Interviewer: The target is a SchA/CurD-like domain-containing protein: MIQRYAVTFRVRPGTEEAVAELLATYDSPNLRVDDDTRLVSTSVFMHGTTIVRMLEIEGDLIKVMRHLSQEPTIQHVETELHKYLVEEDKRDMSDPEGARKFFAKAMMRTVVTRWSPDDVRVAAANGAAQ

The starting nanobody, numbered sequentially rather than by an antibody scheme, is: EVQLVESGGGLVQPGGSLTLSCAASGFPFEFQIMAWYRQAPGKKRELVAGIRSSGSTYYMDSVKGRFTISRDNAKNSVYLQMNSLRAEDTAVYYCARLAGGSNIRNGRVSSWGQGTLVTVSS

The two are predicted to dock like this:
Amino acid sequence: MIQRYAVTFRVRPGTEEAVAELLATYDSPNLRVDDDTRLVSTSVFMHGTTIVRMLEIEGDLIKVMRHLSQEPTIQHVETELHKYLVEEDKRDMSDPEGARKFFAKAMMRTVVTRWSPDDVRVAAANGAAQ
Amino acid sequence: EVQLVESGGGLVQPGGSLTLSCAASGFPFEFQIMAWYRQAPGKKRELVAGIRSSGSTYYMDSVKGRFTISRDNAKNSVYLQMNSLRAEDTAVYYCARLAGGSNIRNGRVSSWGQGTLVTVSS
Repeated sequence: MIQRYAVTFRVRPGTEEAVAELLATYDSPNLRVDDDTRLVSTSVFMHGTTIVRMLEIEGDLIKVMRHLSQEPTIQHVETELHKYLVEEDKRDMSDPEGARKFFAKAMMRTVVTRWSPDDVRVAAANGAAQ
Repeated sequence: EVQLVESGGGLVQPGGSLTLSCAASGFPFEFQIMAWYRQAPGKKRELVAGIRSSGSTYYMDSVKGRFTISRDNAKNSVYLQMNSLRAEDTAVYYCARLAGGSNIRNGRVSSWGQGTLVTVSS
């Protein structure tokens, strides 16, 4: 079953295009964590200085987050992105709980997910009950 | 500033071989998807081949088996080895950096090189 999550954070005014370039140009990390867990997709949206990153996963979110944190591409992007964050959204790099606290603060509450009745992912899941 | 500088183009006989090189600077090359495109006279620019940061490659059917894309992250360079060249391979060849999240076939180009001319003629 695909699960959806989103995080949001803000960047300093005037850095929007640099942030968009940073986030749009790196190649994807390895998206499969194990046989049961994978990152299905991720999308980044920007409105003004506000960024929203959506994740679609199968399996365990914690495994996905741990896997991504170990990918060199993601480490590079997060290091560069940190330079653009507003002070309120910066992670305390000296705090061993800093990444967890940042994630918890940035996580958006899911209000609703609606699926098209014709979506092949929904149709395949219903058919798999055979 | 992002720069992509192609070299290695020239005149070659049908059936011949040529190696194109692209030197990249101004971005973290090892984390990017790179590609070669070409534009023949009077035609649209088209993908030839691409290579992901992982080294995984993709080729259009028209060049598969004849062309090989490769990268050297230590030299910030991408290469296109072209073998068994045909007259229809005559084009300006462009090095490109693709936007992240793309599959190579349908990827959006974020940066282009200036191009290098390859002419396949008797």

Designer: Every structure and binding effect here is predicted, not measured.

Interviewer: How do the binder swaps Q32V+R52N+S53N change binding?

Designer: They erode predicted binding, so the starting design remains the incumbent. In it, CDR1's Q32 rests against target T25, while CDR2 holds target D27 through R52's salt bridge and S53's hydrogen bonds. The candidate has no reliable pose. Losing the charge pair may matter, but no swap is isolated.

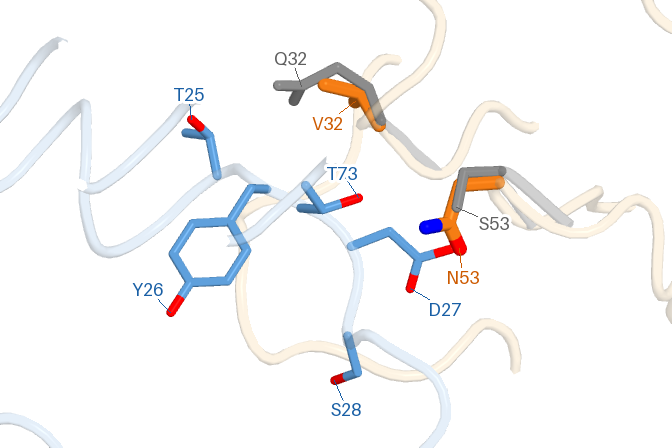
S53N and Q32V overlaid on the incumbent's pose near target T25 and D27, with old side chains gray, new ones orange and target residues blue. Each close-up shows one of several predicted models, with close polar atoms joined by dashes; the text counts only contacts that most of the models share.

Interviewer: How does F31Y+A99R+V109L compare with the incumbent?

Designer: It probably outperforms it, and all three swaps carry forward. In CDR1, Y31 keeps the backbone hydrogen bond to target D27 and packing against T73 and H76, but loses P72. In CDR3, R99 grazes target E21, A24 and T25, where alanine grazed only A24; position 109 makes no lasting contact either way. These contacts don't explain the gain.

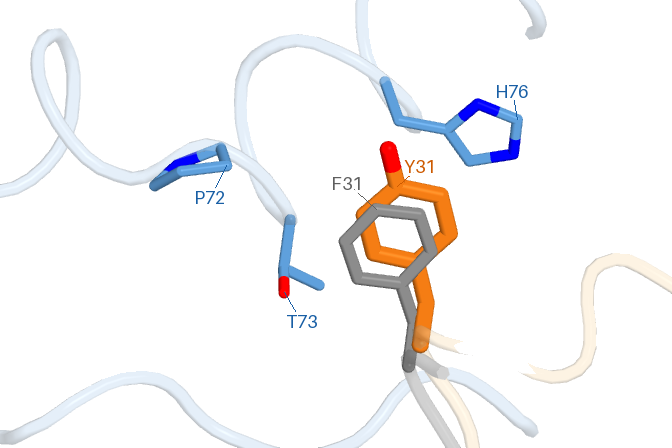
F31Y beside target P72, T73 and H76.

Interviewer: Is F29V+S110A good or bad news for binding?

Designer: Good news, by prediction, and it becomes the incumbent. CDR1 position 29 has no stable contact before or after, and CDR3 position 110 still just brushes target T25. Binder R97 now packs against T25, so the benefit may be indirect.

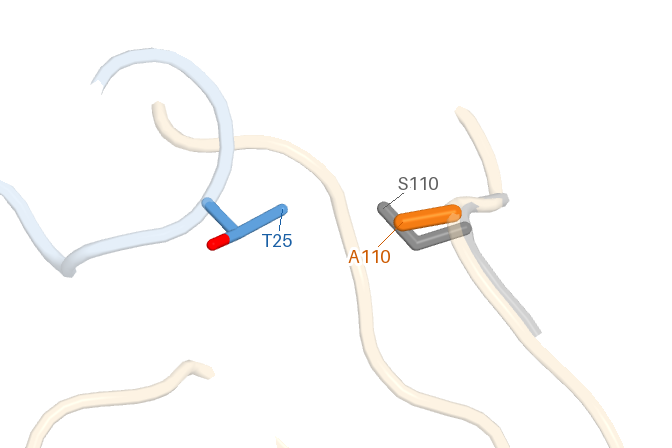
S110A beside target T25.

Interviewer: Where does Y31W+S102G belong: stronger binder, weaker binder or no change?

Designer: Weaker, as modelled. Binder W31 keeps tyrosine's contacts and adds target P72, while CDR3 position 102 stays disengaged. The contacts leave the loss unexplained; either tryptophan's bulk or glycine's flexibility could contribute.

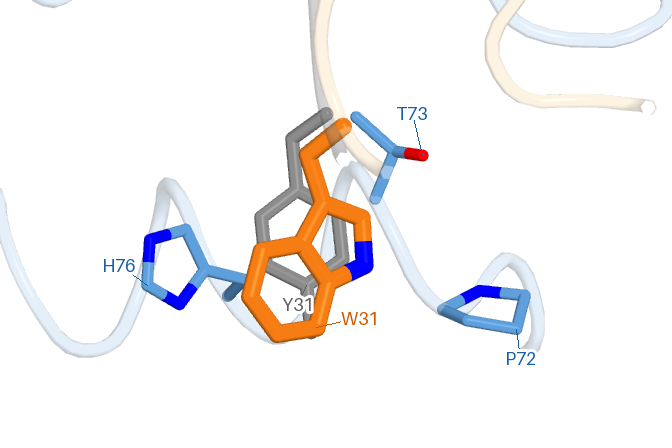
Y31W beside target P72, T73 and H76.

Interviewer: What does Q32T do to binding?

Designer: It boosts predicted binding and is kept. The incumbent's glutamine hydrogen-bonds to and packs against target T25, whereas threonine only skims T25 and D27. However, binder Y31 gains packing against target P72. Perhaps the shorter side chain lets CDR1 settle better.

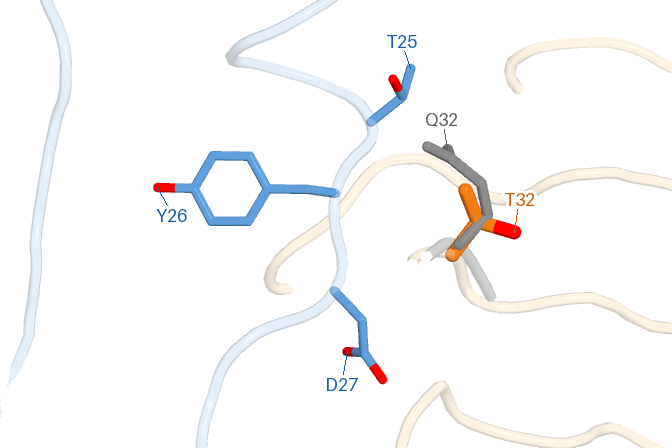
Q32T near target T25, Y26 and D27.

Interviewer: How does G100E fare against the incumbent?

Designer: It probably underperforms by a wide margin. In CDR3, G100 forms a backbone-to-backbone hydrogen bond with target A24; with glutamate, the binder cannot be placed confidently. Such a close approach to a helix may leave no room for a side chain.

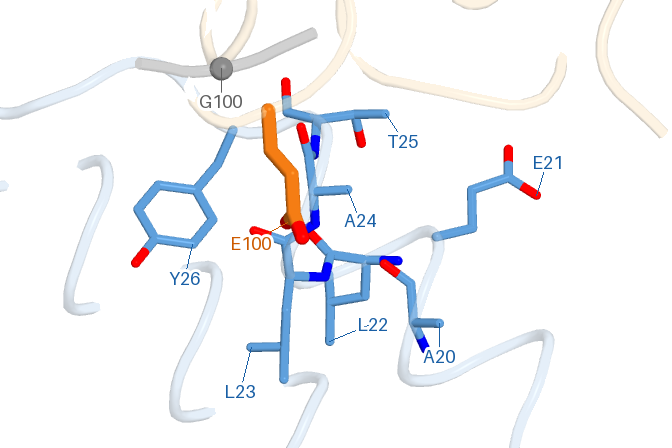
G100E overlaid on the incumbent's pose near target E21, A24 and T25.

Interviewer: What is the news for R97S?

Designer: Very bad for predicted binding. CDR3's R97 forms a salt bridge with target E21, and both hydrogen-bonds to and packs against T25. Serine sustains none of this, presumably lacking the reach and the positive charge.

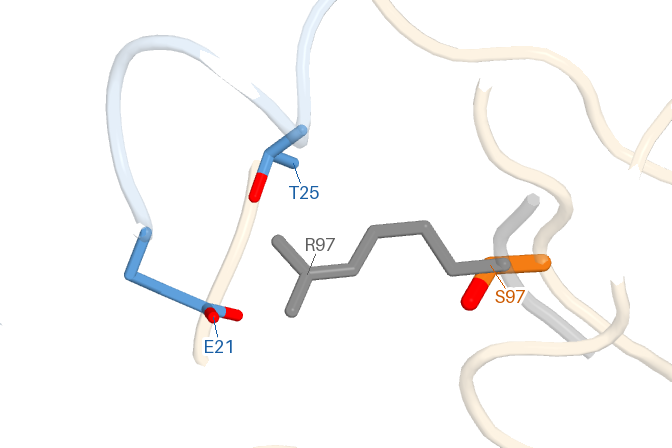
R97S beside target E21 and T25.

Interviewer: How would you classify Y31T?

Designer: As a weaker binder, by prediction. Threonine retains the backbone bond to target D27 and packing against H76, but loses P72 and T73. A small branched side chain apparently covers this helical patch less well than a ring.

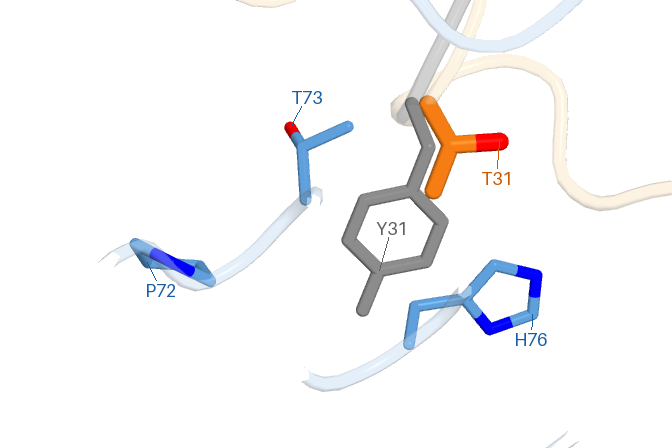
Y31T beside target P72, T73 and H76.

Interviewer: How does Y31R+R97I+L98Y change binding?

Designer: It sharply erodes predicted binding, leaving no trustworthy pose. The binder gives up its ring against target P72, T73 and H76 and its charge opposite E21. CDR3's L98, which only grazes target T25, also grows bulkier. Earlier single swaps make the first two changes plausible causes, without apportioning blame.

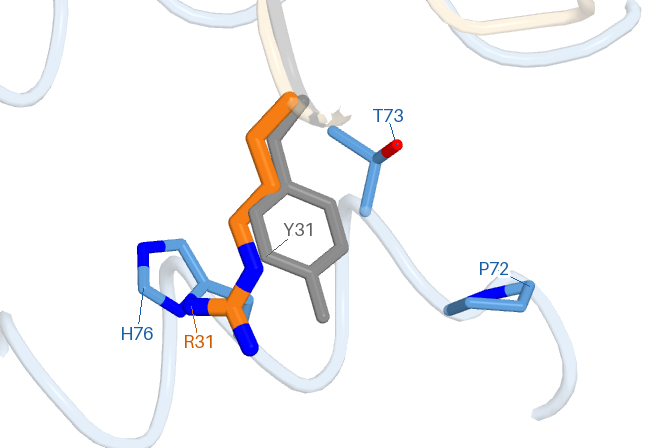
Y31R overlaid on the incumbent's pose near target P72, T73 and H76.

Interviewer: How does P28W+R52N+G100Y compare?

Designer: It probably falls far below the incumbent, where CDR1's P28 lies against target H76, binder R52 pairs with target D27, and binder G100 bonds to target A24. No convincing pose emerges. Crowding and lost charge are both possible explanations.

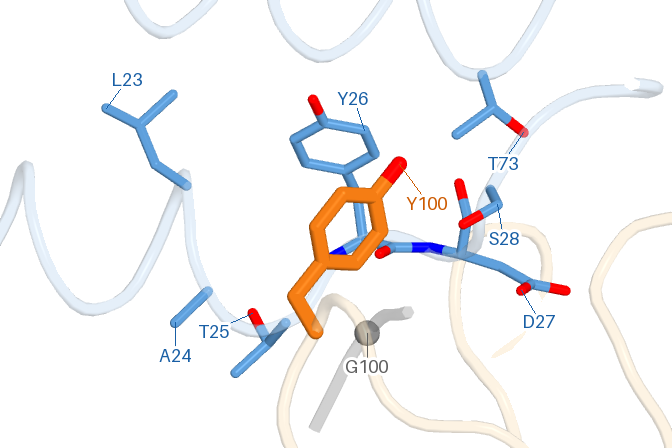
G100Y overlaid on the incumbent's pose near target A24, T25 and Y26.

Interviewer: Is S53N+R97H good or bad news?

Designer: Very bad, according to the prediction. Binder N53 still packs against target D27, but trades its hydrogen bonds there for ones to T73 and the S28 backbone. Binder H97 loses the bridge to target E21 and scarcely reaches T25. Binder P28, Y31 and T32 gain packing against target Y26, yet the new contacts seemingly cannot replace the bonds to the acidic residues.

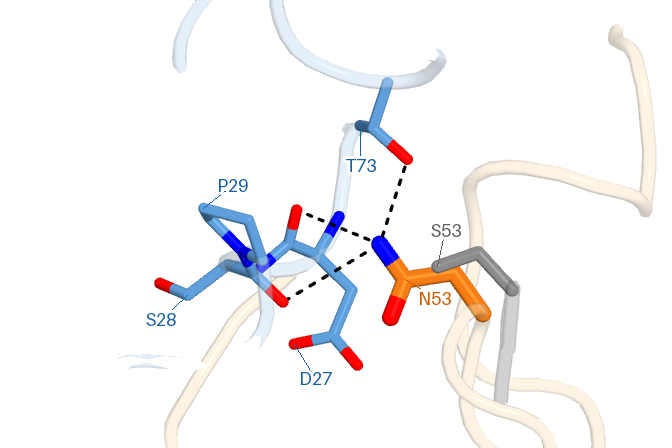
S53N near target D27, S28 and T73.

Interviewer: Is R97H+L98S+G100W stronger, weaker or unchanged?

Designer: Much weaker, as computed, with no dependable pose. It removes the arginine facing target E21, shrinks the leucine skimming T25, and puts a large ring where glycine meets A24. That fits the sensitivity of binder positions 97 and 100, but says little about L98S.

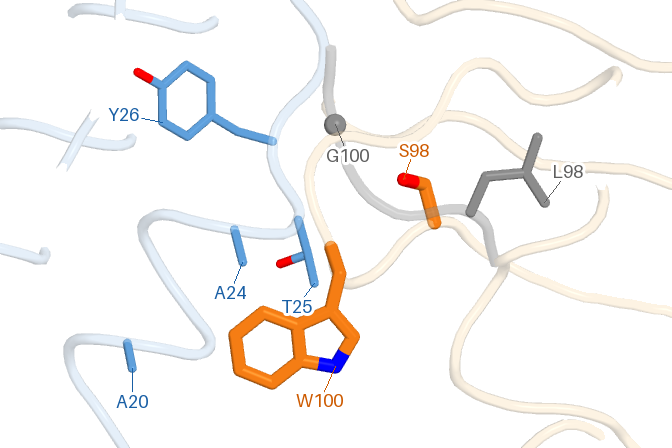
G100W and L98S overlaid on the incumbent's pose near target A24 and T25.

Interviewer: What does S56A+G107A do?

Designer: It leaves predicted binding about as is, and the incumbent stays. Neither CDR2 position 56 nor CDR3 position 107 consistently touches the target, before or after, which may explain the tolerance.

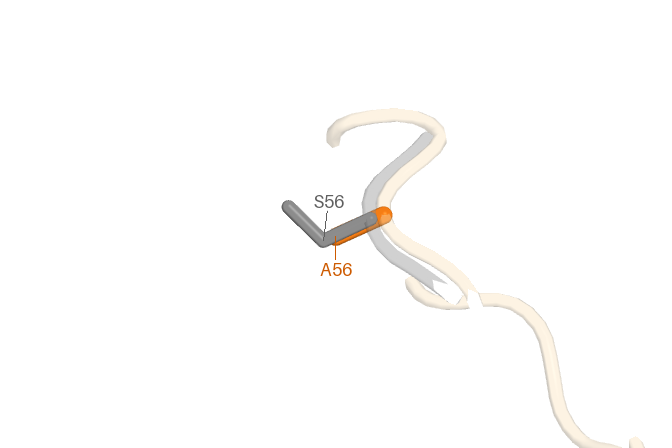
S56A, with no target residue close enough to draw.

Interviewer: How does T32Y compare with the incumbent?

Designer: It probably outperforms it, and takes its place. Where threonine only brushes target T25 and D27, tyrosine packs against T25, Y26 and H76 and hydrogen-bonds to H76. Its ring and polar tip appear well suited to spanning the gap between these helical patches.

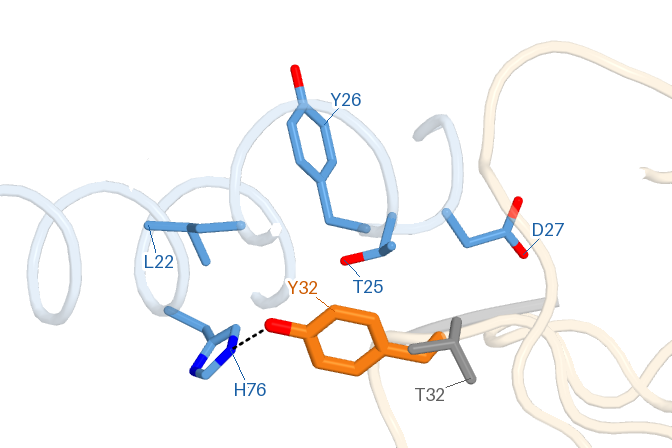
T32Y among target T25, Y26, D27 and H76.

Interviewer: What news does S53M bring?

Designer: Very bad news for expected binding. Binder S53 sits against target D27, hydrogen-bonding through both backbone and side chain. Methionine is longer and has no hydroxyl, so it likely disrupts that fit, though its pose is too uncertain to show how.

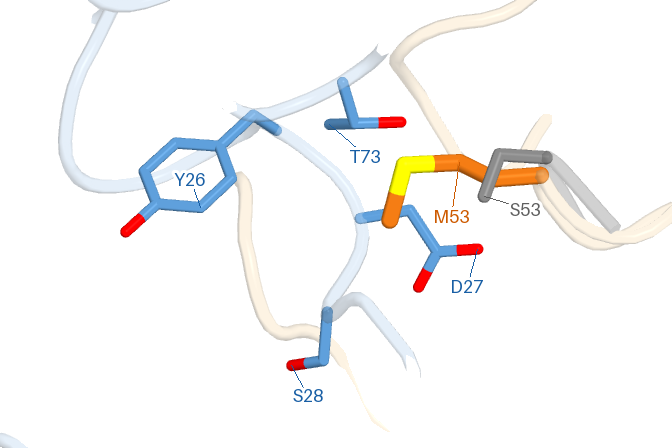
S53M overlaid on the incumbent's pose near target D27, S28 and T73.

Interviewer: Which category does A110V fall into?

Designer: Weaker predicted binder. Alanine lightly touches target E21 and T25, while valine packs against T25. That alone doesn't explain the loss; the extra bulk might disturb binder R97, which uses the same patch.

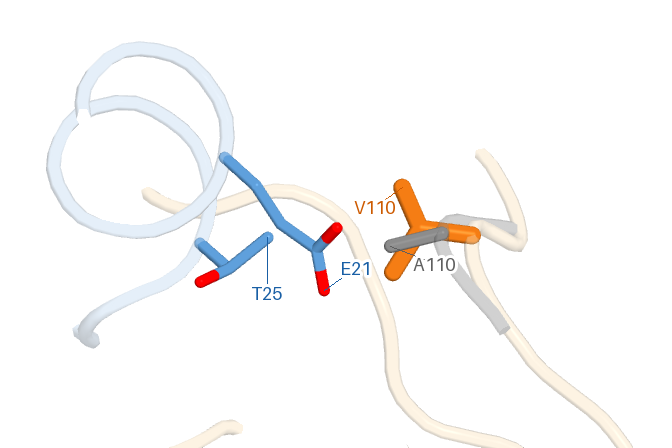
A110V beside target E21 and T25.

Interviewer: How does Y31F+G101S change binding?

Designer: Predicted binding stays about the same, so neither swap is adopted. Binder F31 keeps the backbone bond to target D27 and packing against P72, T73 and H76, suggesting tyrosine's hydroxyl is dispensable. CDR3 position 101 shifts its glancing contact from target S28 to D27.

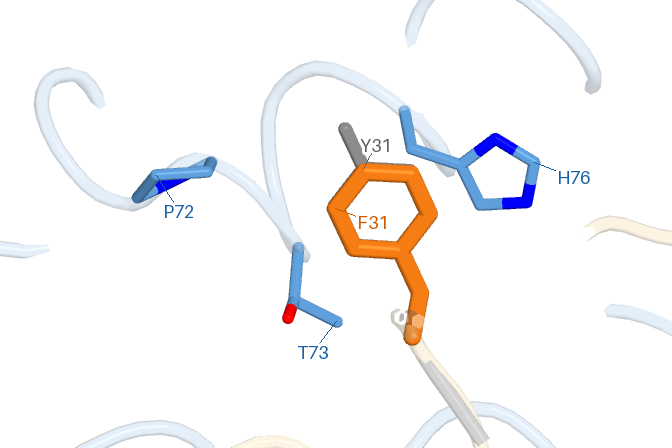
Y31F beside target P72, T73 and H76.

Interviewer: Which design is best overall?

Designer: The one carrying F29V+F31Y+Q32Y+A99R+V109L+S110A. It is predicted to bind far better than the start, with a confidently modelled interface: EVQLVESGGGLVQPGGSLTLSCAASGFPVEYYIMAWYRQAPGKKRELVAGIRSSGSTYYMDSVKGRFTISRDNAKNSVYLQMNSLRAEDTAVYYCARLRGGSNIRNGRLASWGQGTLVTVSS

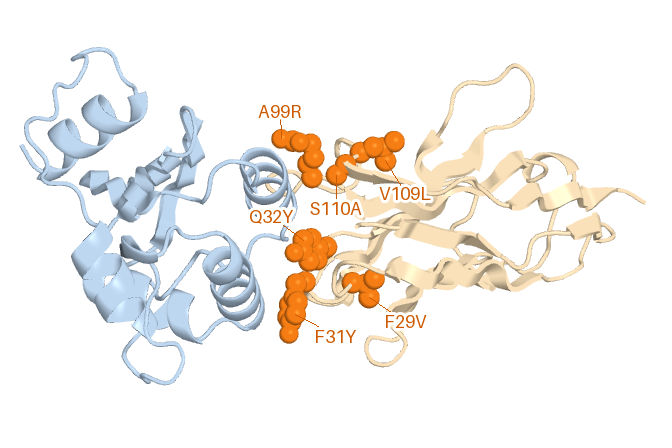
The final complex, with the target pale blue, the binder pale orange and side chains that differ from the start as orange spheres.

Interviewer: What does this target want from a binder?

Designer: The predictions favor partners for its acidic residues: binder R97 opposite target E21, and binder R52 and the small, hydrogen-bonding S53 around target D27, with binder I33 packing alongside. R52's case is less direct, since it never changes alone. They also favor glycine at binder position 100, for the backbone bond to target A24.

In CDR1, they favor tyrosine or phenylalanine at 31 against target P72, T73 and H76, and tyrosine at 32 reaching target T25, Y26 and H76, with binder P28 also resting on H76.

On the binder, they argue against longer side chains at 53, added bulk at 100, threonine at 31, valine at 110 and replacing R97. Extra contacts alone do not ensure better predicted binding, especially when the bonds to target E21 and D27 are given up.